# A nanobody against an Amycolatopsis polyketide cyclase/dehydrase

Target sequence: MTLTTPGRAETRTISVAAPPARVLEYLADPRHIPEWAPRFATAVDHDHDDIWRVQTEGGPQRVAVRVAADHGVVDVVSADAPNLGLFTRVVPNLTGAELIFSLFFPDGTDPSAVDAQMVVVGEELRAVRDRVESGR

Starting nanobody: EVQLLESGGGEVQPGGSLRLSCAASGFTFGKSLLSWYRQAPGKQREWVSLISDDGNTYYAESVKGRFTISRDNAKNTLYLQMSSLRAEDTAVYYCAKFDYKKIGHLEAYWGQGTLVTVKP

Predicted starting complex, target first:
Amino acid sequence: MTLTTPGRAETRTISVAAPPARVLEYLADPRHIPEWAPRFATAVDHDHDDIWRVQTEGGPQRVAVRVAADHGVVDVVSADAPNLGLFTRVVPNLTGAELIFSLFFPDGTDPSAVDAQMVVVGEELRAVRDRVESGR
Amino acid sequence: EVQLLESGGGEVQPGGSLRLSCAASGFTFGKSLLSWYRQAPGKQREWVSLISDDGNTYYAESVKGRFTISRDNAKNTLYLQMSSLRAEDTAVYYCAKFDYKKIGHLEAYWGQGTLVTVKP
């Protein structure tokens, strides 16, 4: 028997003055990751299927990029530990979009590291918004 | 090897000023997310301030307007200029760097701390 125990969850959102399809098109291309998440990724290359190699300051990592554009999904998660990463939803907000990032943290994660991660998430949301809105 | 060494702590009267320094090595300083935290006796460590690599600064409400975070990338040094100090600012102050262990999972690196005492 396995008891179901959720970890700490953090969600942040931003409104984007663009249709959901424009936000999804931008996010669904993993080659854009260094543009909106430069603290995580310096370069991205395709490996196979939905797996991408990401160059980080701490060395290369593999991520799975899971896209279901008709349902507003672009998850970017660790290939080795797929509960870690960005669980992303893009939903209509009237004629614009709401971009939603959710993250989940294992038990024992340093609360200061969670807080710092959520500051970075705020920067990432603003970067996506600014890129998408400027490209209209 | 990541190394962070705080200095500049000491005793000060209420209303006084101190400048803390954090000498850093073992990582790319100019690209790093850097922060000050503090821990008063018997309390949880609390966030004070953060500076991004593009120069944006963030402050806890309790220190806003009194503390200024800055960085000197040529010297690999993070600073905290503290002014209008109050008794509740008494704490050990820590420099912190955050690095990705995995996507969405930062790991914290801490200095050893420097003590700031604001006399009653």
């Amino acid at each position: 028997m396995t008891l179901t125990t959720p970890g700490r969850a953090e969600t942040r959102t931003i409104s984007v003055a663009a249709p959901p399809a424009r936000v999804l098109e931008y996010l669904a291309d993993p080659r854009h990751i260094p543009e909106w998440a430069p603290r995580f990724a310096t370069a991205v290359d395709h490996d196979h299927d939905d797996i991408w190699r990401v160059q980080t300051e701490g060395g290369p990592q593999r991520v799975a990029v899971r896209v279901a554009a008709d349902h507003g999904v672009v998850d970017v998660v660790s290939a080795d530990a797929p509960n870690l990463g960005l669980f992303t939803r893009v939903v209509p907000n009237l004629t614009g979009a709401e971009l939603i990032f959710s993250l989940f943290f294992p038990d024992g994660t340093d609360p200061s590291a969670v807080d710092a991660q959520m500051v970075v998430v705020g920067e990432e949301l603003r970067a996506v918004r600014d890129r998408v809105e400027s490209g209209r | 090897e990541v190394q962070l060494l705080e200095s500049g702590g000491g005793e000060v009267q209420p209303g006084g000023s101190l400048r803390l320094s954090c000498a850093a090595s073992g990582f790319t300083f100019g690209k790093s997310l850097l922060s000050w935290y503090r821990q008063a006796p018997g309390k949880q460590r609390e966030w004070v301030s953060l500076i991004s690599d593009d120069g944006n600064t963030y402050y806890a409400e309790s220190v806003k307007g009194r503390f200024t975070i800055s960085r000197d990338n040529a010297k690999n040094t993070l600073y905290l200029q503290m002014s209008s100090l109050r008794a509740e600012d008494t704490a050990v102050y820590y420099c912190a760097k955050f690095d990705y262990k995995k996507i969405g999972h930062l790991e914290a690196y801490w200095g050893q701390g420097t003590l700031v005492t604001v006399k009653p």

The site on the target combines a helix running from Pro111 to Arg126, strand residues such as Val63, Val77 and Gly85, and loops bearing Arg39, Phe40 and Glu57. Numbering is sequential along each chain, not by an antibody scheme.

All structures and binding outcomes here are predicted rather than measured. Each candidate makes one substitution in the template, the best nanobody so far, and is compared with it.

## The middle of CDR3

What happens when the nanobody's Tyr100 changes to Phe? Predicted affinity decreases sharply. Tyrosine lies against the target's Arg39, Phe40 and Gln117 and hydrogen-bonds to Gln117, whereas this candidate cannot be placed with confidence. Only the hydroxyl is removed, so its bonding probably matters.

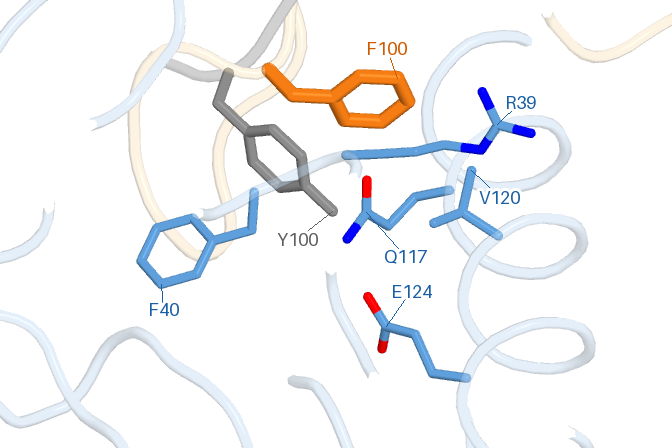
Tyr100 to Phe near target Arg39, Phe40 and Gln117, with the old side chain gray, the new orange and target residues blue. Dashes in these pictures mark polar contacts in a single prediction; the text goes by what most predictions agree on, which may be fewer bonds.

How does Ile103 to Leu fare? It scores far below the template. Isoleucine nestles among the target's Phe40, Val63, Val76, Val77, Ser78 and Gly85, its backbone bonding to Gln61 and Gly85. Leucine yields no reliable pose, suggesting that this pocket is sensitive to side-chain shape.

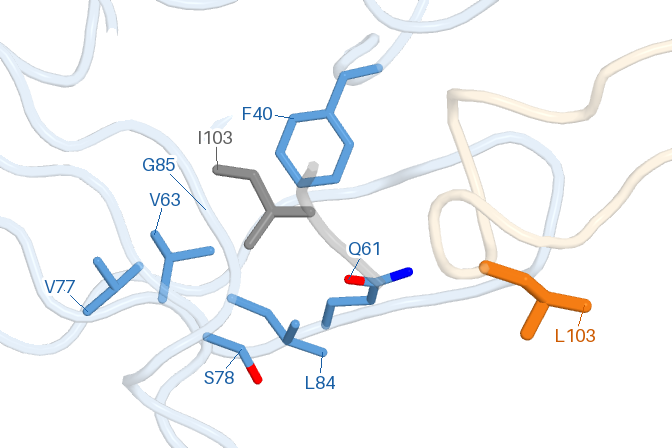
Ile103 to Leu, laid onto the earlier design's pose, among target Phe40, Val63 and Val77.

What does His105 to Gln do? It brings a predicted gain and becomes the template. Glutamine keeps the backbone hydrogen bond to target Gln117 and adds packing against Leu84, which may explain the improvement. Elsewhere, nanobody Tyr58 meets target Val119, although nanobody Asp54 nears the target's similarly charged Glu123.

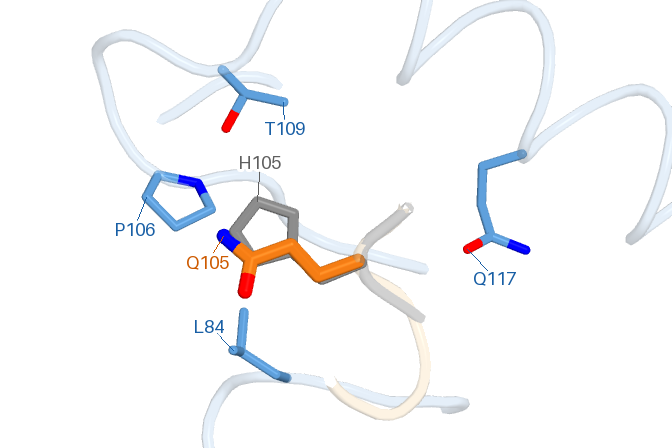
His105 to Gln beside target Leu84, Pro106 and Gln117.

And Lys101 to Arg? The predicted loss is large. Lys101 bonds to target Gln61 through its backbone, while the arginine candidate has no dependable placement. Arginine offers the same backbone and charge, so the contacts leave this unexplained.

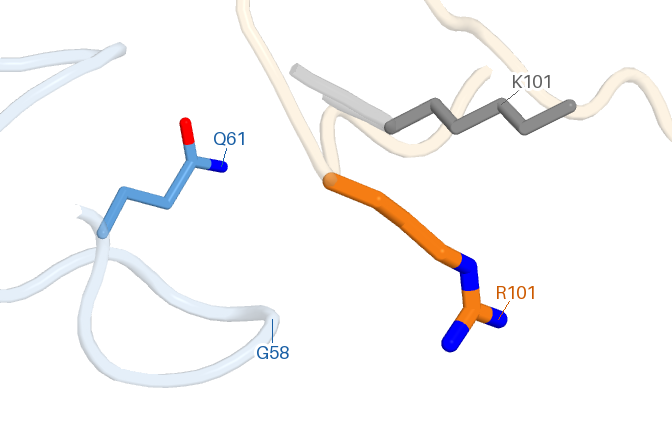
Lys101 to Arg near target Gly58 and Gln61.

## Around the target's Arg39, strands and helix

What follows from Asp53 to Ser in CDR2? Predicted affinity decreases steeply. A salt bridge with target Arg39 becomes a hydrogen bond, and added packing of nanobody Leu50 against the helix does not compensate. The negative charge appears important.

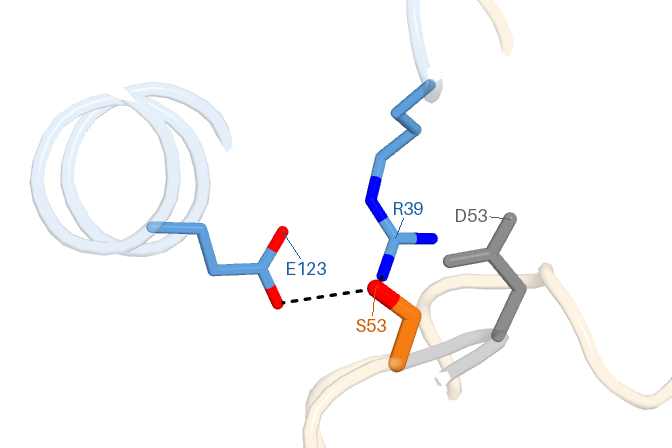
Asp53 to Ser with target Arg39 and Glu123.

Where does Ala108 to Val, late in CDR3, rank? Far below the template. Alanine only grazes target Asp110, yet with valine no convincing complex emerges. Extra bulk might disturb the loop, but so faint a contact does not settle the cause.

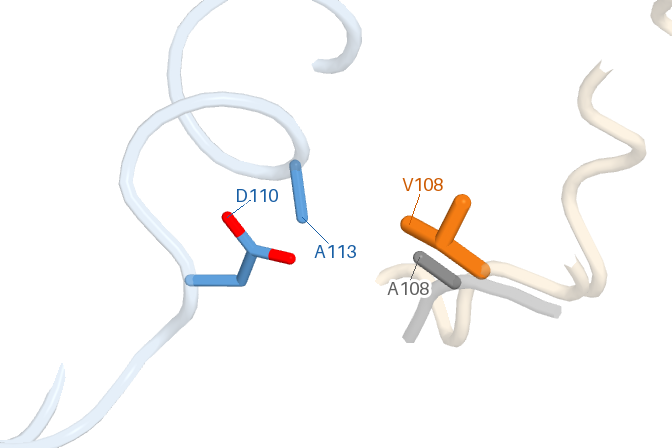
Ala108 to Val near target Asp110 and Ala113.

What is the effect of Gly104 to Asn? Predicted affinity decreases. Glycine brushes the surface, whereas asparagine bonds to the backbone of target Gly85 and rests against Gly85, Leu103 and Gln117. However, the nanobody's Ile103 loses target Val63 and Val77, and its Tyr58 loses a bond to target Arg126. These costs seem to outweigh the additions.

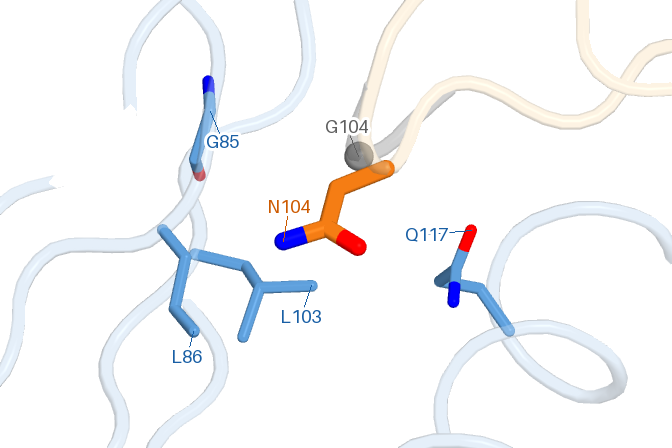
Gly104 to Asn among target Gly85, Leu103 and Gln117.

How does Gln105 to Ile compare? It gives a large predicted loss. Isoleucine retains target Leu84 and reaches Phe105, but the backbone hydrogen bond to Gln117 disappears. Branching close to the backbone may shift the loop out of bonding position.

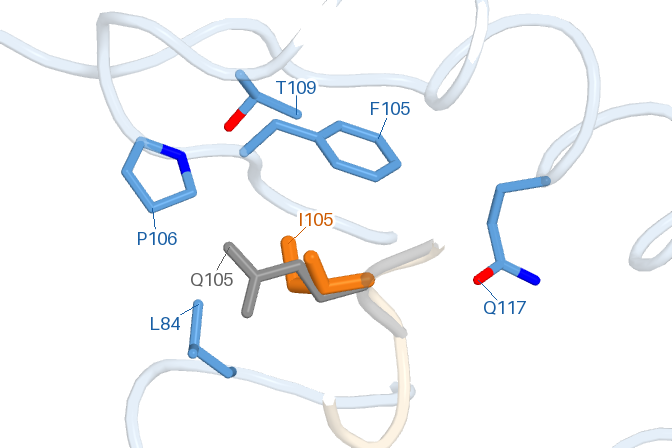
Gln105 to Ile beside target Leu84, Phe105 and Gln117.

What about Leu33 to Glu in CDR1? This candidate scores far below the template. Leucine touches Ala116 on the target's helix, and with glutamate the binding pose becomes uncertain. Burying a charge against that nonpolar patch is probably costly.

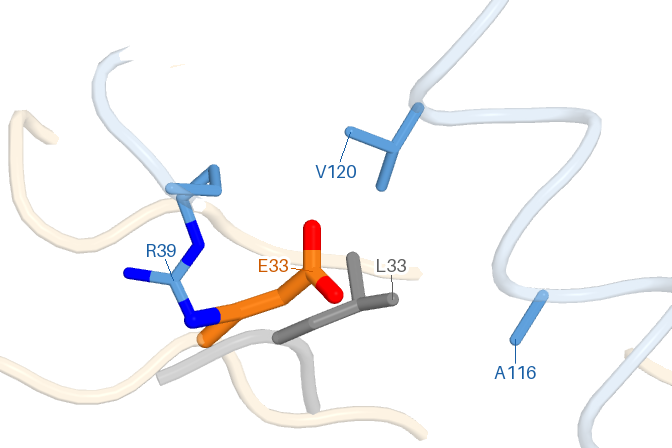
Leu33 to Glu near target Arg39, Ala116 and Val120.

## CDR3 along the helix, loops and pocket

What comes of Phe98 to Leu? The result is a predicted loss. The ring covers target Ser112, Ala113 and Ala116, while leucine scarcely reaches Ala116. Nanobody Trp110 also parts from target Ser112, and nanobody Ile103 from target Val63, so reduced packing may be the cost in this template.

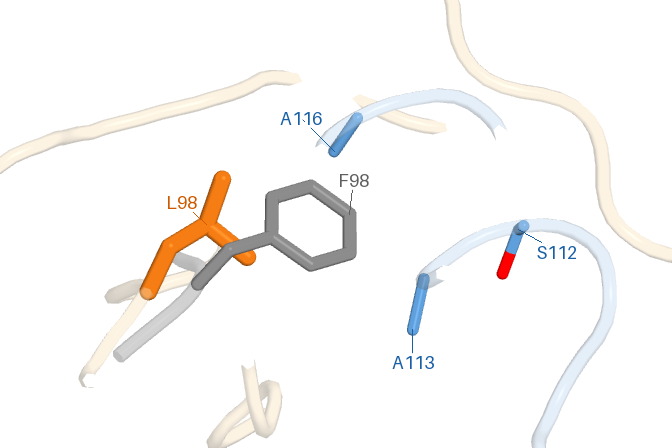
Phe98 to Leu facing target Ser112, Ala113 and Ala116.

How does Asp99 to Arg turn out? Predicted affinity increases, and this candidate, which also carries Gln105, becomes the template. Aspartate has no stable contact, but arginine lies against target Glu57, and nanobody Lys97 gains a salt bridge to that residue. A more positive loop plausibly suits this acidic spot, despite a lost bond between nanobody Tyr58 and target Arg126.

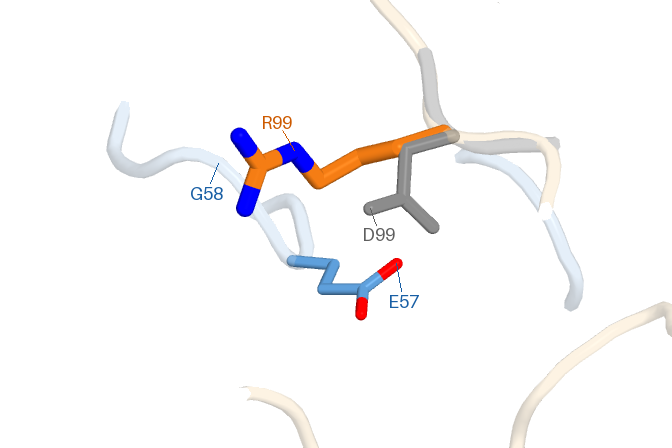
Asp99 to Arg beside target Glu57 and Gly58.

What does Ile103 to Thr change? Predicted affinity decreases greatly. Threonine keeps most pocket contacts and hydrogen-bonds to target Gln61 and Gly85, but loses Val76. Nanobody Gln105 also loses its backbone bond to target Gln117. A hydroxyl probably fits poorly in this largely nonpolar pocket.

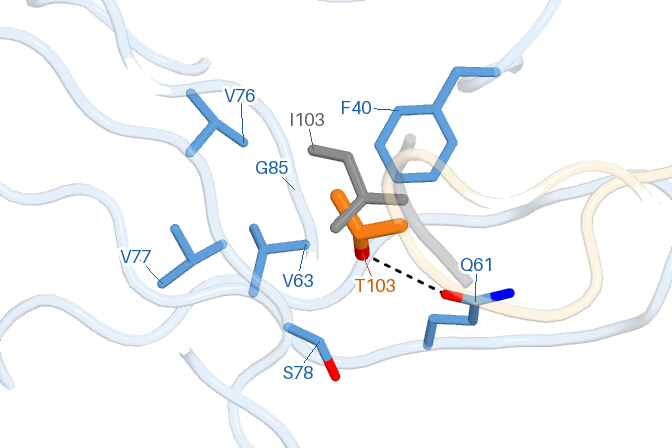
Ile103 to Thr among target Phe40, Gln61, Val63 and Val76.

And Ile103 to Val? It scores about level with the template, which keeps isoleucine. Valine also loses target Val76 while holding the other pocket contacts, so that loss alone is unlikely to explain threonine's result. Valine and isoleucine are both nonpolar and branched at the beta carbon, apparently the combination that suits this pocket.

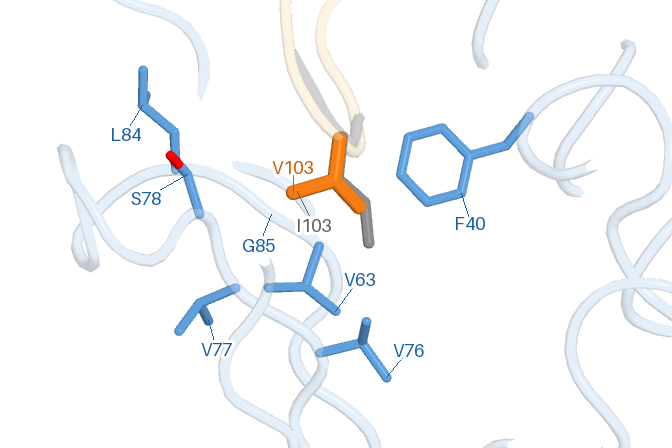
Ile103 to Val among target Phe40, Val63, Val76 and Val77.

Where does Tyr100 to Leu land? It shows a large predicted loss. Leucine keeps target Phe40 and picks up Thr56, but gives up Arg39 and Gln117, including the hydrogen bond. Nanobody Arg99 also leaves target Glu57. Nonpolar bulk alone seems insufficient here.

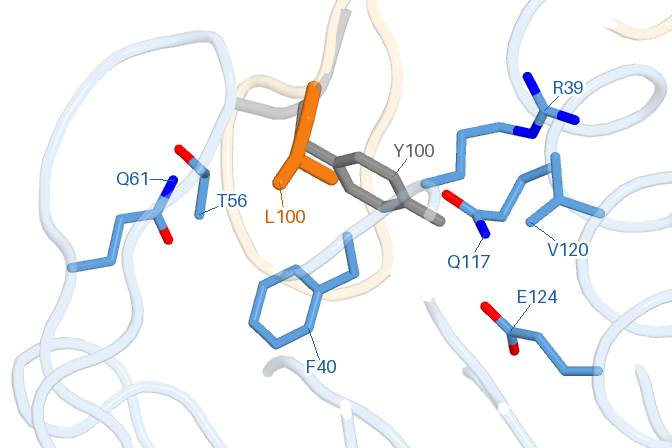
Tyr100 to Leu with target Arg39, Phe40, Thr56 and Gln117.

What does Phe98 to Leu do with Arg99 present? It scores above the template and takes its place. Leucine again sheds the ring's helix packing, only skimming target Glu57 and Ala116. This time, however, nanobody Trp47 meets target Val119, while nanobody Ser52 and Asp54 gain a hydrogen bond and a salt bridge, respectively, with target Arg39. The two templates differ only at position 99, so Arg99 may let the nanobody settle differently once the ring is gone.

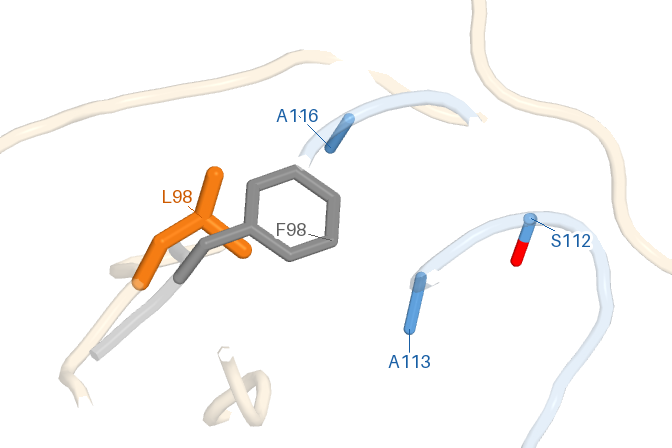
Phe98 to Leu near target Ser112, Ala113 and Ala116.

How does Tyr100 to Glu fare? Predicted affinity decreases sharply. Glutamate still touches target Phe40, but loses Arg39 and Gln117 and sits near Glu124, where repulsion is likely. Nanobody Ile103 also loses part of its pocket packing.

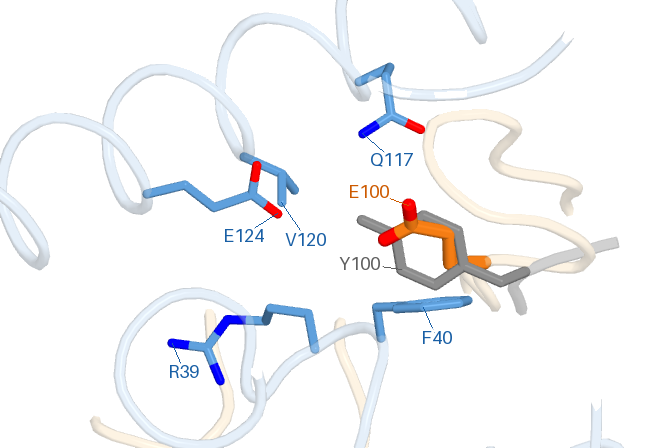
Tyr100 to Glu with target Arg39, Phe40, Gln117 and Glu124.

## The whole interface

The best design combines His105 to Gln, Asp99 to Arg and Phe98 to Leu. It shows a large predicted gain over the start, with a confidently modelled interface.

Final nanobody: EVQLLESGGGEVQPGGSLRLSCAASGFTFGKSLLSWYRQAPGKQREWVSLISDDGNTYYAESVKGRFTISRDNAKNTLYLQMSSLRAEDTAVYYCAKLRYKKIGQLEAYWGQGTLVTVKP

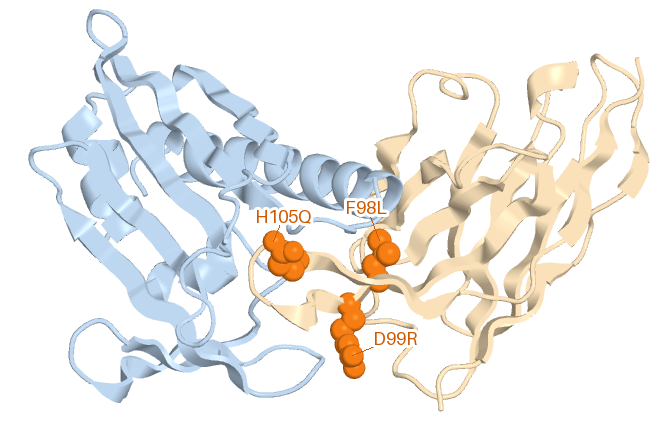
The final complex, with the target pale blue, the nanobody pale orange and side chains that differ from the start as orange spheres.

The predictions favor an interface anchored by CDR3, with tyrosine at 100 offering both ring and hydroxyl, and isoleucine or valine at 103 filling the nonpolar pocket. Nearby, they prefer glycine at 104 and glutamine at 105, which touches target Leu84 while its backbone bonds to Gln117. They also favor matched charges, with the nanobody's Asp53 facing target Arg39 and its Lys97 and Arg99 facing target Glu57. Leucine at 98 is preferred only in the template carrying Arg99.

They disfavor acidic side chains at nanobody positions 33 and 100, threonine or leucine at 103, and isoleucine at 105. Even the modest changes Lys101 to Arg and Ala108 to Val carry large predicted losses, and extra contacts seem a poor trade when they loosen the packing of Ile103.